The target is a PEP-CTERM protein-sorting domain-containing protein from Sphingomonadales: MKKLALGMVTAMVLAASPAYAAPLLFNFSGPSGTAVFQLDSNPMPAFSQTFLGSDQFSFNNVAGTFGGVAGTASTVSFGNGLFSSLSINAANLGFTQFNAPTLFSGSPGNPTFLTGSFTLINPFFGNGQLTISPITAAVPEPTTWAMMVLGMGVVGFAMRRRRAVTTRVTYAA

The starting design is an 81-residue helical minibinder: DKEVARFYKALFAKADNAKSEEERENYNEIAKTFFDITMAYRKLKPIFDDDDYDDDYEDYKIYKYIKKEYKKIIKKVKKVL

Modelled complex:
């Protein structure tokens, strides 16, 4: 009788750490160029605030590829309500800001990013697209990726369950 | 809308030509604030220009604040450019 005790104990001890460290790949494309970078799915941002009922948080010196060039974004910011949903400040990309459906849930001090494809709205410079996706172990590690792992953000493994499981679980009756 | 885009591009150019990291960050923060207030104002303005503020007094107070901040940020942007 290989009970759940085997799986439950192991999962309880290990699950807490992987849940916090699960990285996501952010792939942005917009009128001023592209950006590729990684952040934890449930990070602790460098800055966060709530103002007039709207949340904002940001990260400093985010490693990635900006405008096709390996480097760092001095700031990457996220928000809802009155704040832009995405803002990227990087030399080879230019300063970009967009609104979108909310890209995260939870508190601005410890948010959880959503996954999916999002249309980014900027009526003044043109719209963009952001894809937030889990990272698999098969991702190559070029020099740019190694820099991202080392310094600025997140490590490169996606270990979350797929979202498509919901319908199968629901029909247990 | 073209005028907003021109101000935004000008702020970006100022940040690119900044002499220090602090100056560059200041222009970037102004540009971020300008976009946020402009987008918030654009979102709120159609709702409250119909003079239907009696039903949503708390939301109307937010709109009045954003409208005020929009006028202030326009002046600030013109001043720093």
């Amino acid at each position: 009788m290989k009970k759940l005790a085997l799986g439950m104990v192991t999962a309880m001890v290990l699950a807490a750490s992987p849940a916090y460290a699960a990285p996501l790949l952010f792939n942005f494309s917009g009128p001023s160029g592209t950006a590729v970078f990684q952040l934890d799915s449930n990070p602790m941002p460098a800055f966060s605030q709530t103002f007039l009922g709207s949340d904002q948080f940001s990260f400093n010196n985010v490693a990635g590829t900006f405008g096709g060039v390996a480097g760092t974004a001095s700031t990457v910011s996220f928000g809802n309500g009155l704040f832009s949903s995405l803002s990227i400040n990087a030399a080879n990309l230019g300063f970009t800001q967009f609104n979108a459906p909310t890209l995260f849930s939870g508190s601005p001090g410890n948010p959880t990013f959503l996954t999916g494809s999002f249309t980014l709205i900027n009526p003044f410079f043109g719209n963009g697209q952001l894809t937030i996706s889990p990272i698999t172990a098969a991702v190559p590690e070029p020099t740019t990726w190694a820099m991202m792992v080392l310094g600025m953000g997140v490590v490169g493994f996606a270990m979350r369950r797929r979202r498509a499981v919901t319908t199968r679980v629901t029909y247990a009756a | 809308d073209k005028e907003v885009a021109r101000f935004y591009k000008a702020l970006f150019a100022k940040a690119d030509n900044a002499k220090s990291e602090e100056e560059r960050e200041n222009y970037n923060e102004i540009a971020k604030t300008f976009f946020d207030i402009t987008m918030a104002y654009r979102k709120l303005k159609p709702i409250f220009d119909d003079d239907d503020y009696d039903d949503d007094y708390e939301d109307y107070k937010i709109y009045k604040y954003i409208k005020k901040e929009y006028k202030k940020i326009i002046k600030k942007v013109k001043k720093v450019l």

The target's site combines strands bearing N89, F95 and Q97 with loops bearing L82, F83, S84, F124 and F125. The binder's first two helices cover most of this surface, while its third reaches target F51, L52 and L82. Every structure and binding outcome here is computed rather than measured.

Does the binder bind better with F to Y at position 12 and F to V at position 35? Binder F12, in helix 1, rests on target F95, while binder F35, in helix 2, sits among target S84, Q97, F98, N122 and F124. No, predicted binding is worse, and the starting design stays. No reliable pose emerges. Valine may be too small, though either mutation could be responsible.

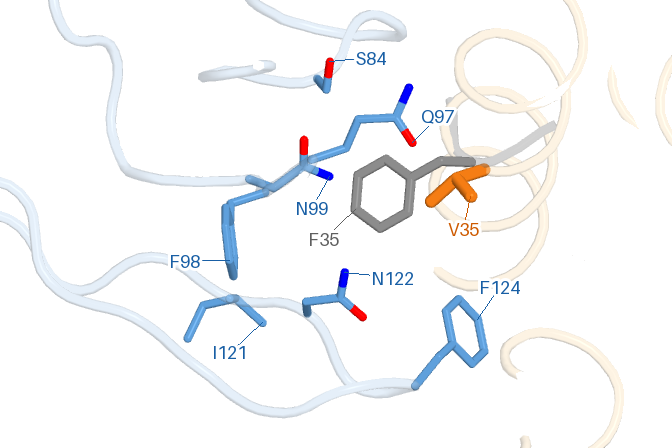
F to V at position 35, overlaid on the earlier pose near target Q97, F98 and F124, with the old side chain gray, the new orange and target residues blue. Here and below, any dashes link polar atoms that lie close in one sampled model; the discussion ignores those that don't recur across predictions.

How do A to S at position 5 and T to V at position 38 alter recognition? The old residues, in helices 1 and 2, both touch target F124. Predicted recognition improves, and both mutations carry forward. Binder S5 keeps that contact, while V38 only grazes it. Binder E25 gains a hydrogen bond to target N89, and binder M39 leaves target F124. A small repositioning may explain the gain, but neither mutation can be credited alone.

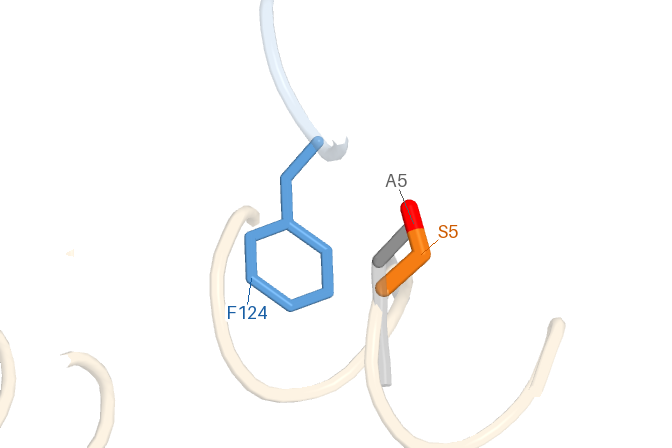
A to S at position 5 beside target F124, with the old binder overlaid on the new pose.

What happens to the bound state with I to F at position 47 and Y to M at position 65? Binder I47, in helix 2, has no steady target contact, while Y65, in helix 3, lies against target F51 and L52. The modelled bound state is destabilised, so the variant is dropped. Binder M65 keeps only target L52, and binder F47 brushes target R163. Binder L44 gains target L82, but packing on target F83 and F95 lessens. Losing the aromatic contact with target F51 may contribute.

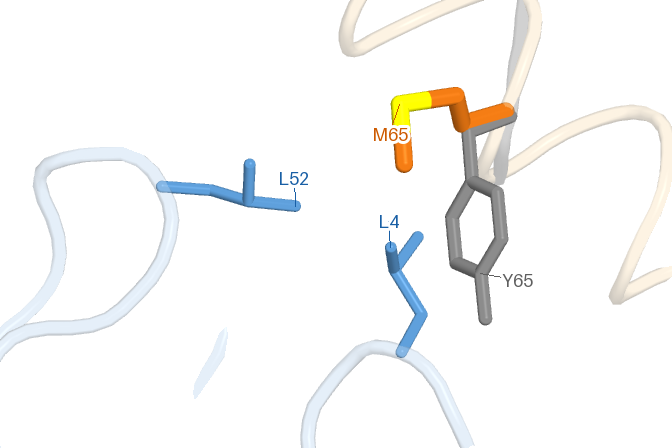
Y to M at position 65 near target L4 and L52, with the old binder overlaid on the new pose.

What should we expect from F to T at position 35 alone, replacing the ring that lies among target Q97, F98 and F124? Binding is expected to diminish greatly, so phenylalanine stays. The binder has no convincing placement, probably because a short, branched side chain cannot fill the ring's space.

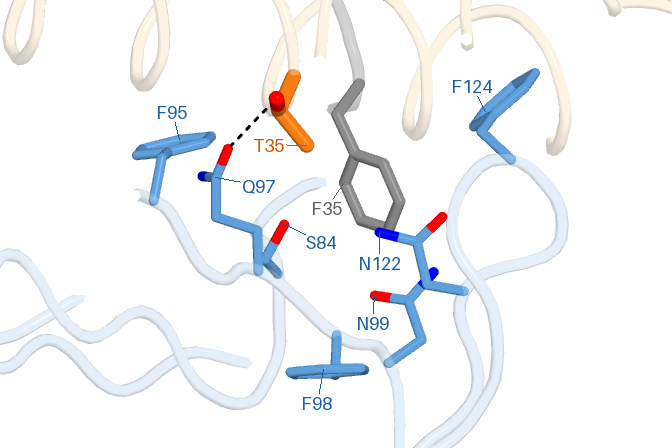
F to T at position 35, with target Q97, F98, N122 and F124.

What is the effect of F to D at position 35, among those same target residues? Negative, and strongly so in the prediction. This variant also lacks a dependable pose and is discarded. Aspartate likely sacrifices the packing while putting a charge where water has little access.

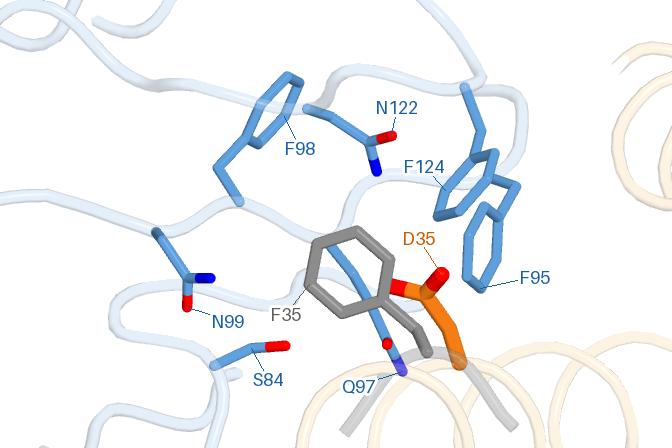
F to D at position 35, with target S84, Q97, F98 and F124.

How does complex formation respond to F to L at position 35 and D to F at position 36? Next to the ring we have just considered, binder D36 touches target F83 and hydrogen-bonds to the side chain and backbone of target S84. Formation is predicted to be strongly disfavoured, and neither mutation is kept. With the pose uncertain, we can only suspect the lost ring, the lost hydrogen bonds, or both.

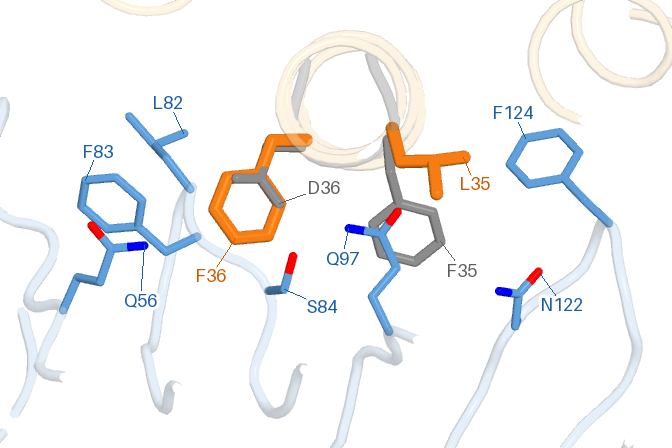
F to L at position 35 and D to F at position 36, overlaid on the earlier pose near target F83, S84 and F124.

Is binding better with A to S at position 31 and A to L at position 40? These helix 2 alanines respectively graze target Q97 and rest against target L82. No, it is predicted to be far worse, and both alanines stay. No clear pose results. Leucine may crowd the target loop, although serine's part is unresolved.

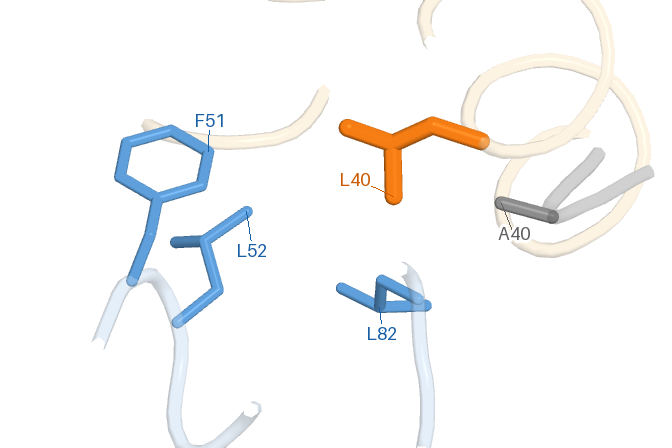
A to L at position 40, with target F51, L52 and L82.

How does I to Y at position 62, where helix 3 meets target L82, alter recognition? Predicted recognition worsens sharply, so isoleucine remains. The complex has no trustworthy arrangement, perhaps because the larger, polar-tipped ring fits poorly beside the target's leucine.

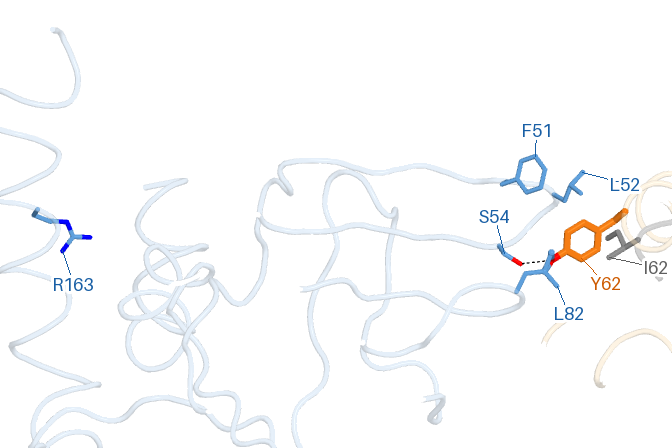
I to Y at position 62, with target F51, L52 and L82.

How would you characterise the impact of F to L at position 7, a helix 1 residue with no lasting target contact? The modelled bound state is greatly stabilised, making this the best design so far. Leucine makes no steady contact either, and binder Y8 loses its packing against target Q97. The contacts do not explain the gain.

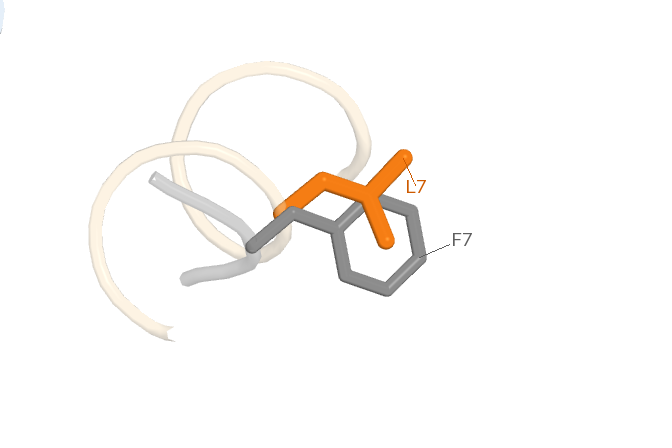
F to L at position 7, with no target residue close enough to draw.

What is the expected effect of D to M at position 36 and Y to D at position 53? Binder D36 engages target F83 and S84, while binder Y53, in a loop, has no regular target partner. Binding is expected to diminish, and the pair is set aside. Methionine keeps target F83 but loses the hydrogen bonds to target S84. That is a plausible cost, despite a new bond from the backbone of binder A31 to target Q97.

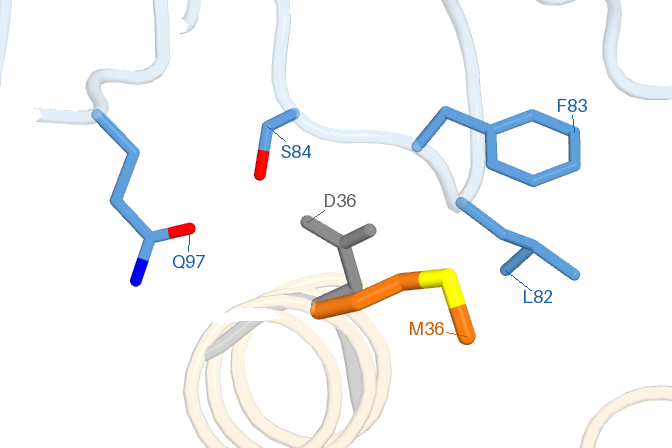
D to M at position 36, with target L82, F83 and S84.

What do N to Y at position 28 and K to F at position 43 do to binding? In helix 2, the asparagine touches target F95 and the lysine skims target G81. Positive, says the prediction, and both join the best design so far. Tyrosine stays on target F95, while phenylalanine has no steady target contact. Ring-against-ring packing may help, but the two mutations' effects cannot be separated.

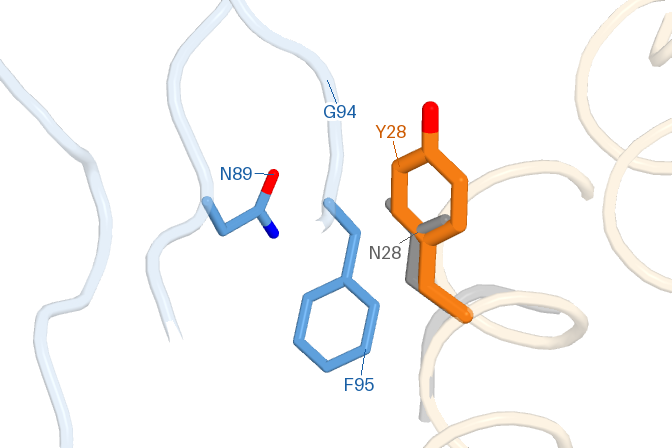
N to Y at position 28, with target N89, G94 and F95.

What do you predict for complex formation with Y to V at position 8 and A to M at position 40? Binder Y8 hydrogen-bonds to target Q97 and leans on target F124 and F125, while binder A40 just reaches target L82. Formation is predicted to be heavily disfavoured, and the variant, which has no settled pose, is dropped. Valine cannot supply tyrosine's reach or hydroxyl, and methionine may be too bulky.

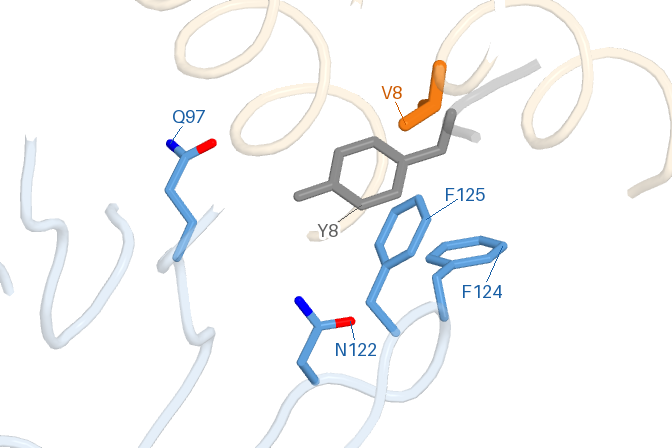
Y to V at position 8, with target Q97, F124 and F125.

Does binding improve with R to P at position 42 and I to M at position 73? Binder R42 lies against target F124, while binder I73, in helix 3, makes no steady target contact. No, computed binding is far worse, and neither is retained. Neither new residue engages the target, though binder V38 now presses on target F124. Proline probably disturbs helix 2 as well as removing a contact.

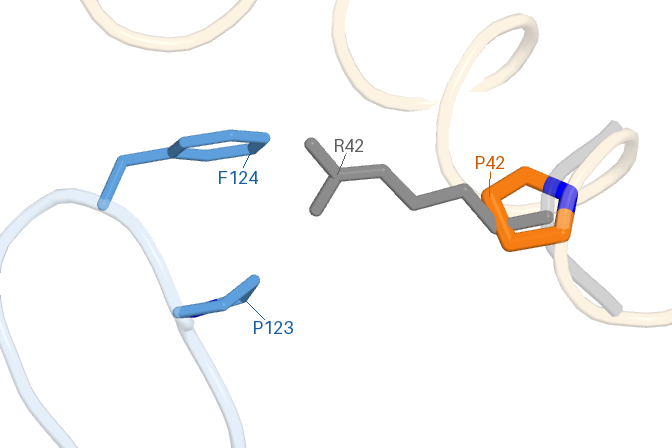
R to P at position 42, with target P123 and F124.

How does recognition change with S to F at position 5 and M to N at position 39, where the old residues touch target F124 and P123 respectively? Predicted recognition worsens greatly, so both are rejected. Phenylalanine still meets target F124, but asparagine only brushes target N99, P123 and F124. Binder Y28 gains packing on target N89, and binder K32 a hydrogen bond to target S77. Lost hydrophobic packing at 39 or extra bulk at 5 may outweigh these.

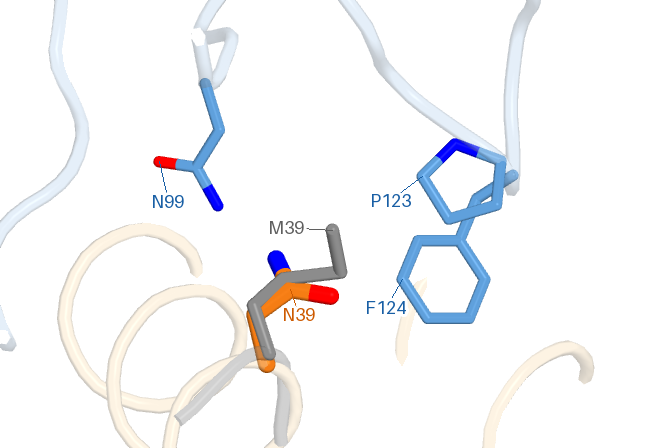
M to N at position 39, with target N99, P123 and F124.

How does the bound state fare with Y to N at position 28 and I to F at position 66? The tyrosine rests on target F95, and the helix 3 isoleucine on target L82. It is predicted to be greatly destabilised, and the best design so far stands. Asparagine keeps target F95, phenylalanine spans target L52 and L82, and binder F35 gains target N99. Binder I62, however, loses target L82. Crowding in helix 3 and the missing ring at 28 could both matter.

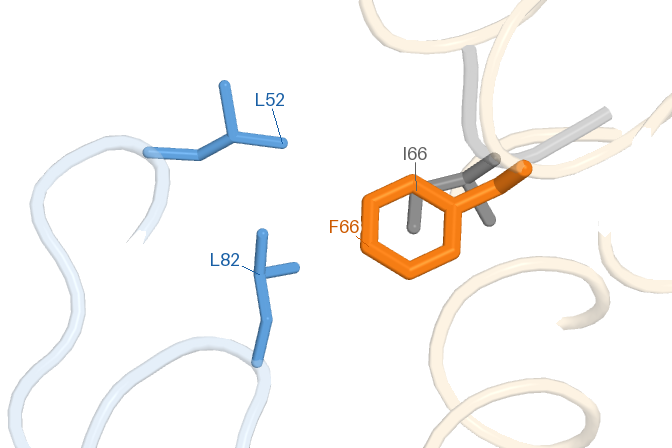
I to F at position 66, with target L52 and L82.

What becomes of complex formation with K to F at position 32, where helix 2 lies on target F95? It is predicted to be disfavoured, so lysine stays. Phenylalanine keeps target F95, adds target S87 and hydrogen-bonds through its backbone to target Q97, yet binder I62 loses target L82. A local gain may come at the expense of fit elsewhere.

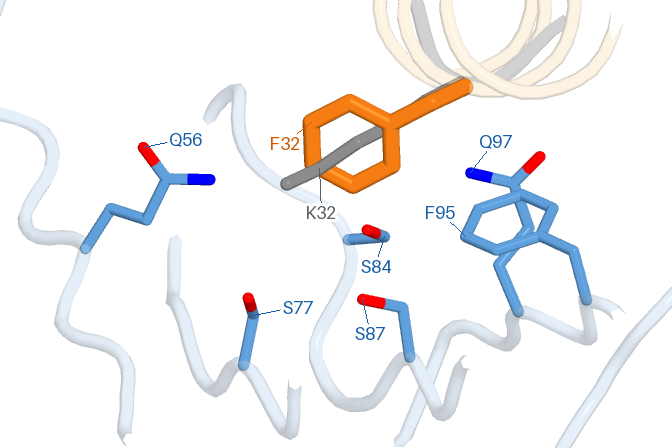
K to F at position 32, with target S87, F95 and Q97.

The best design overall, predicted to bind far better than the start, carries A to S at position 5, F to L at 7, N to Y at 28, T to V at 38 and K to F at 43: DKEVSRLYKALFAKADNAKSEEERENYYEIAKTFFDIVMAYRFLKPIFDDDDYDDDYEDYKIYKYIKKEYKKIIKKVKKVL

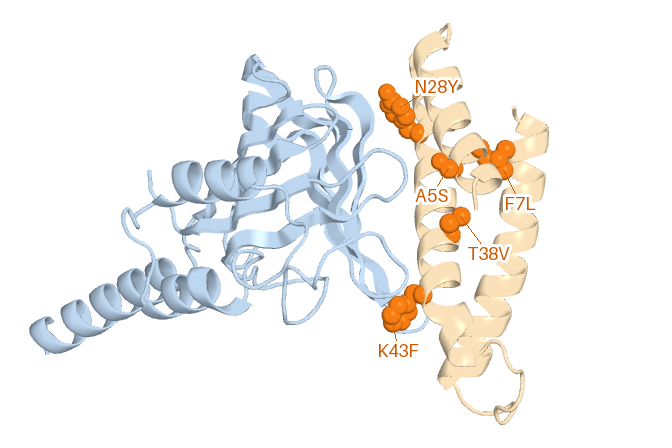
The final complex, with the target pale blue, the binder pale orange and side chains that differ from the start as orange spheres.

What, then, does this target want? The predictions favour aromatic binder residues against its exposed phenylalanines: F35 most clearly, with Y8, F12 and Y28 alongside. They favour hydrogen bonds from binder D36 to target S84, binder Y8 to target Q97, and binder E25 to target N89. Binder M39 and R42 supply long side chains against target P123 and F124, while binder I62, Y65 and I66 cover the hydrophobic patch of target F51, L52 and L82. Away from direct contact, leucine is preferred to phenylalanine at binder position 7.

The predictions disfavour small or charged residues at binder position 35 and aromatic rings at 32 or 62. Less certainly, because the mutations come in pairs, they argue against bulk at 5, 40 or 66, a hydrophobic residue at 36, a short polar one at 39, and proline within helix 2.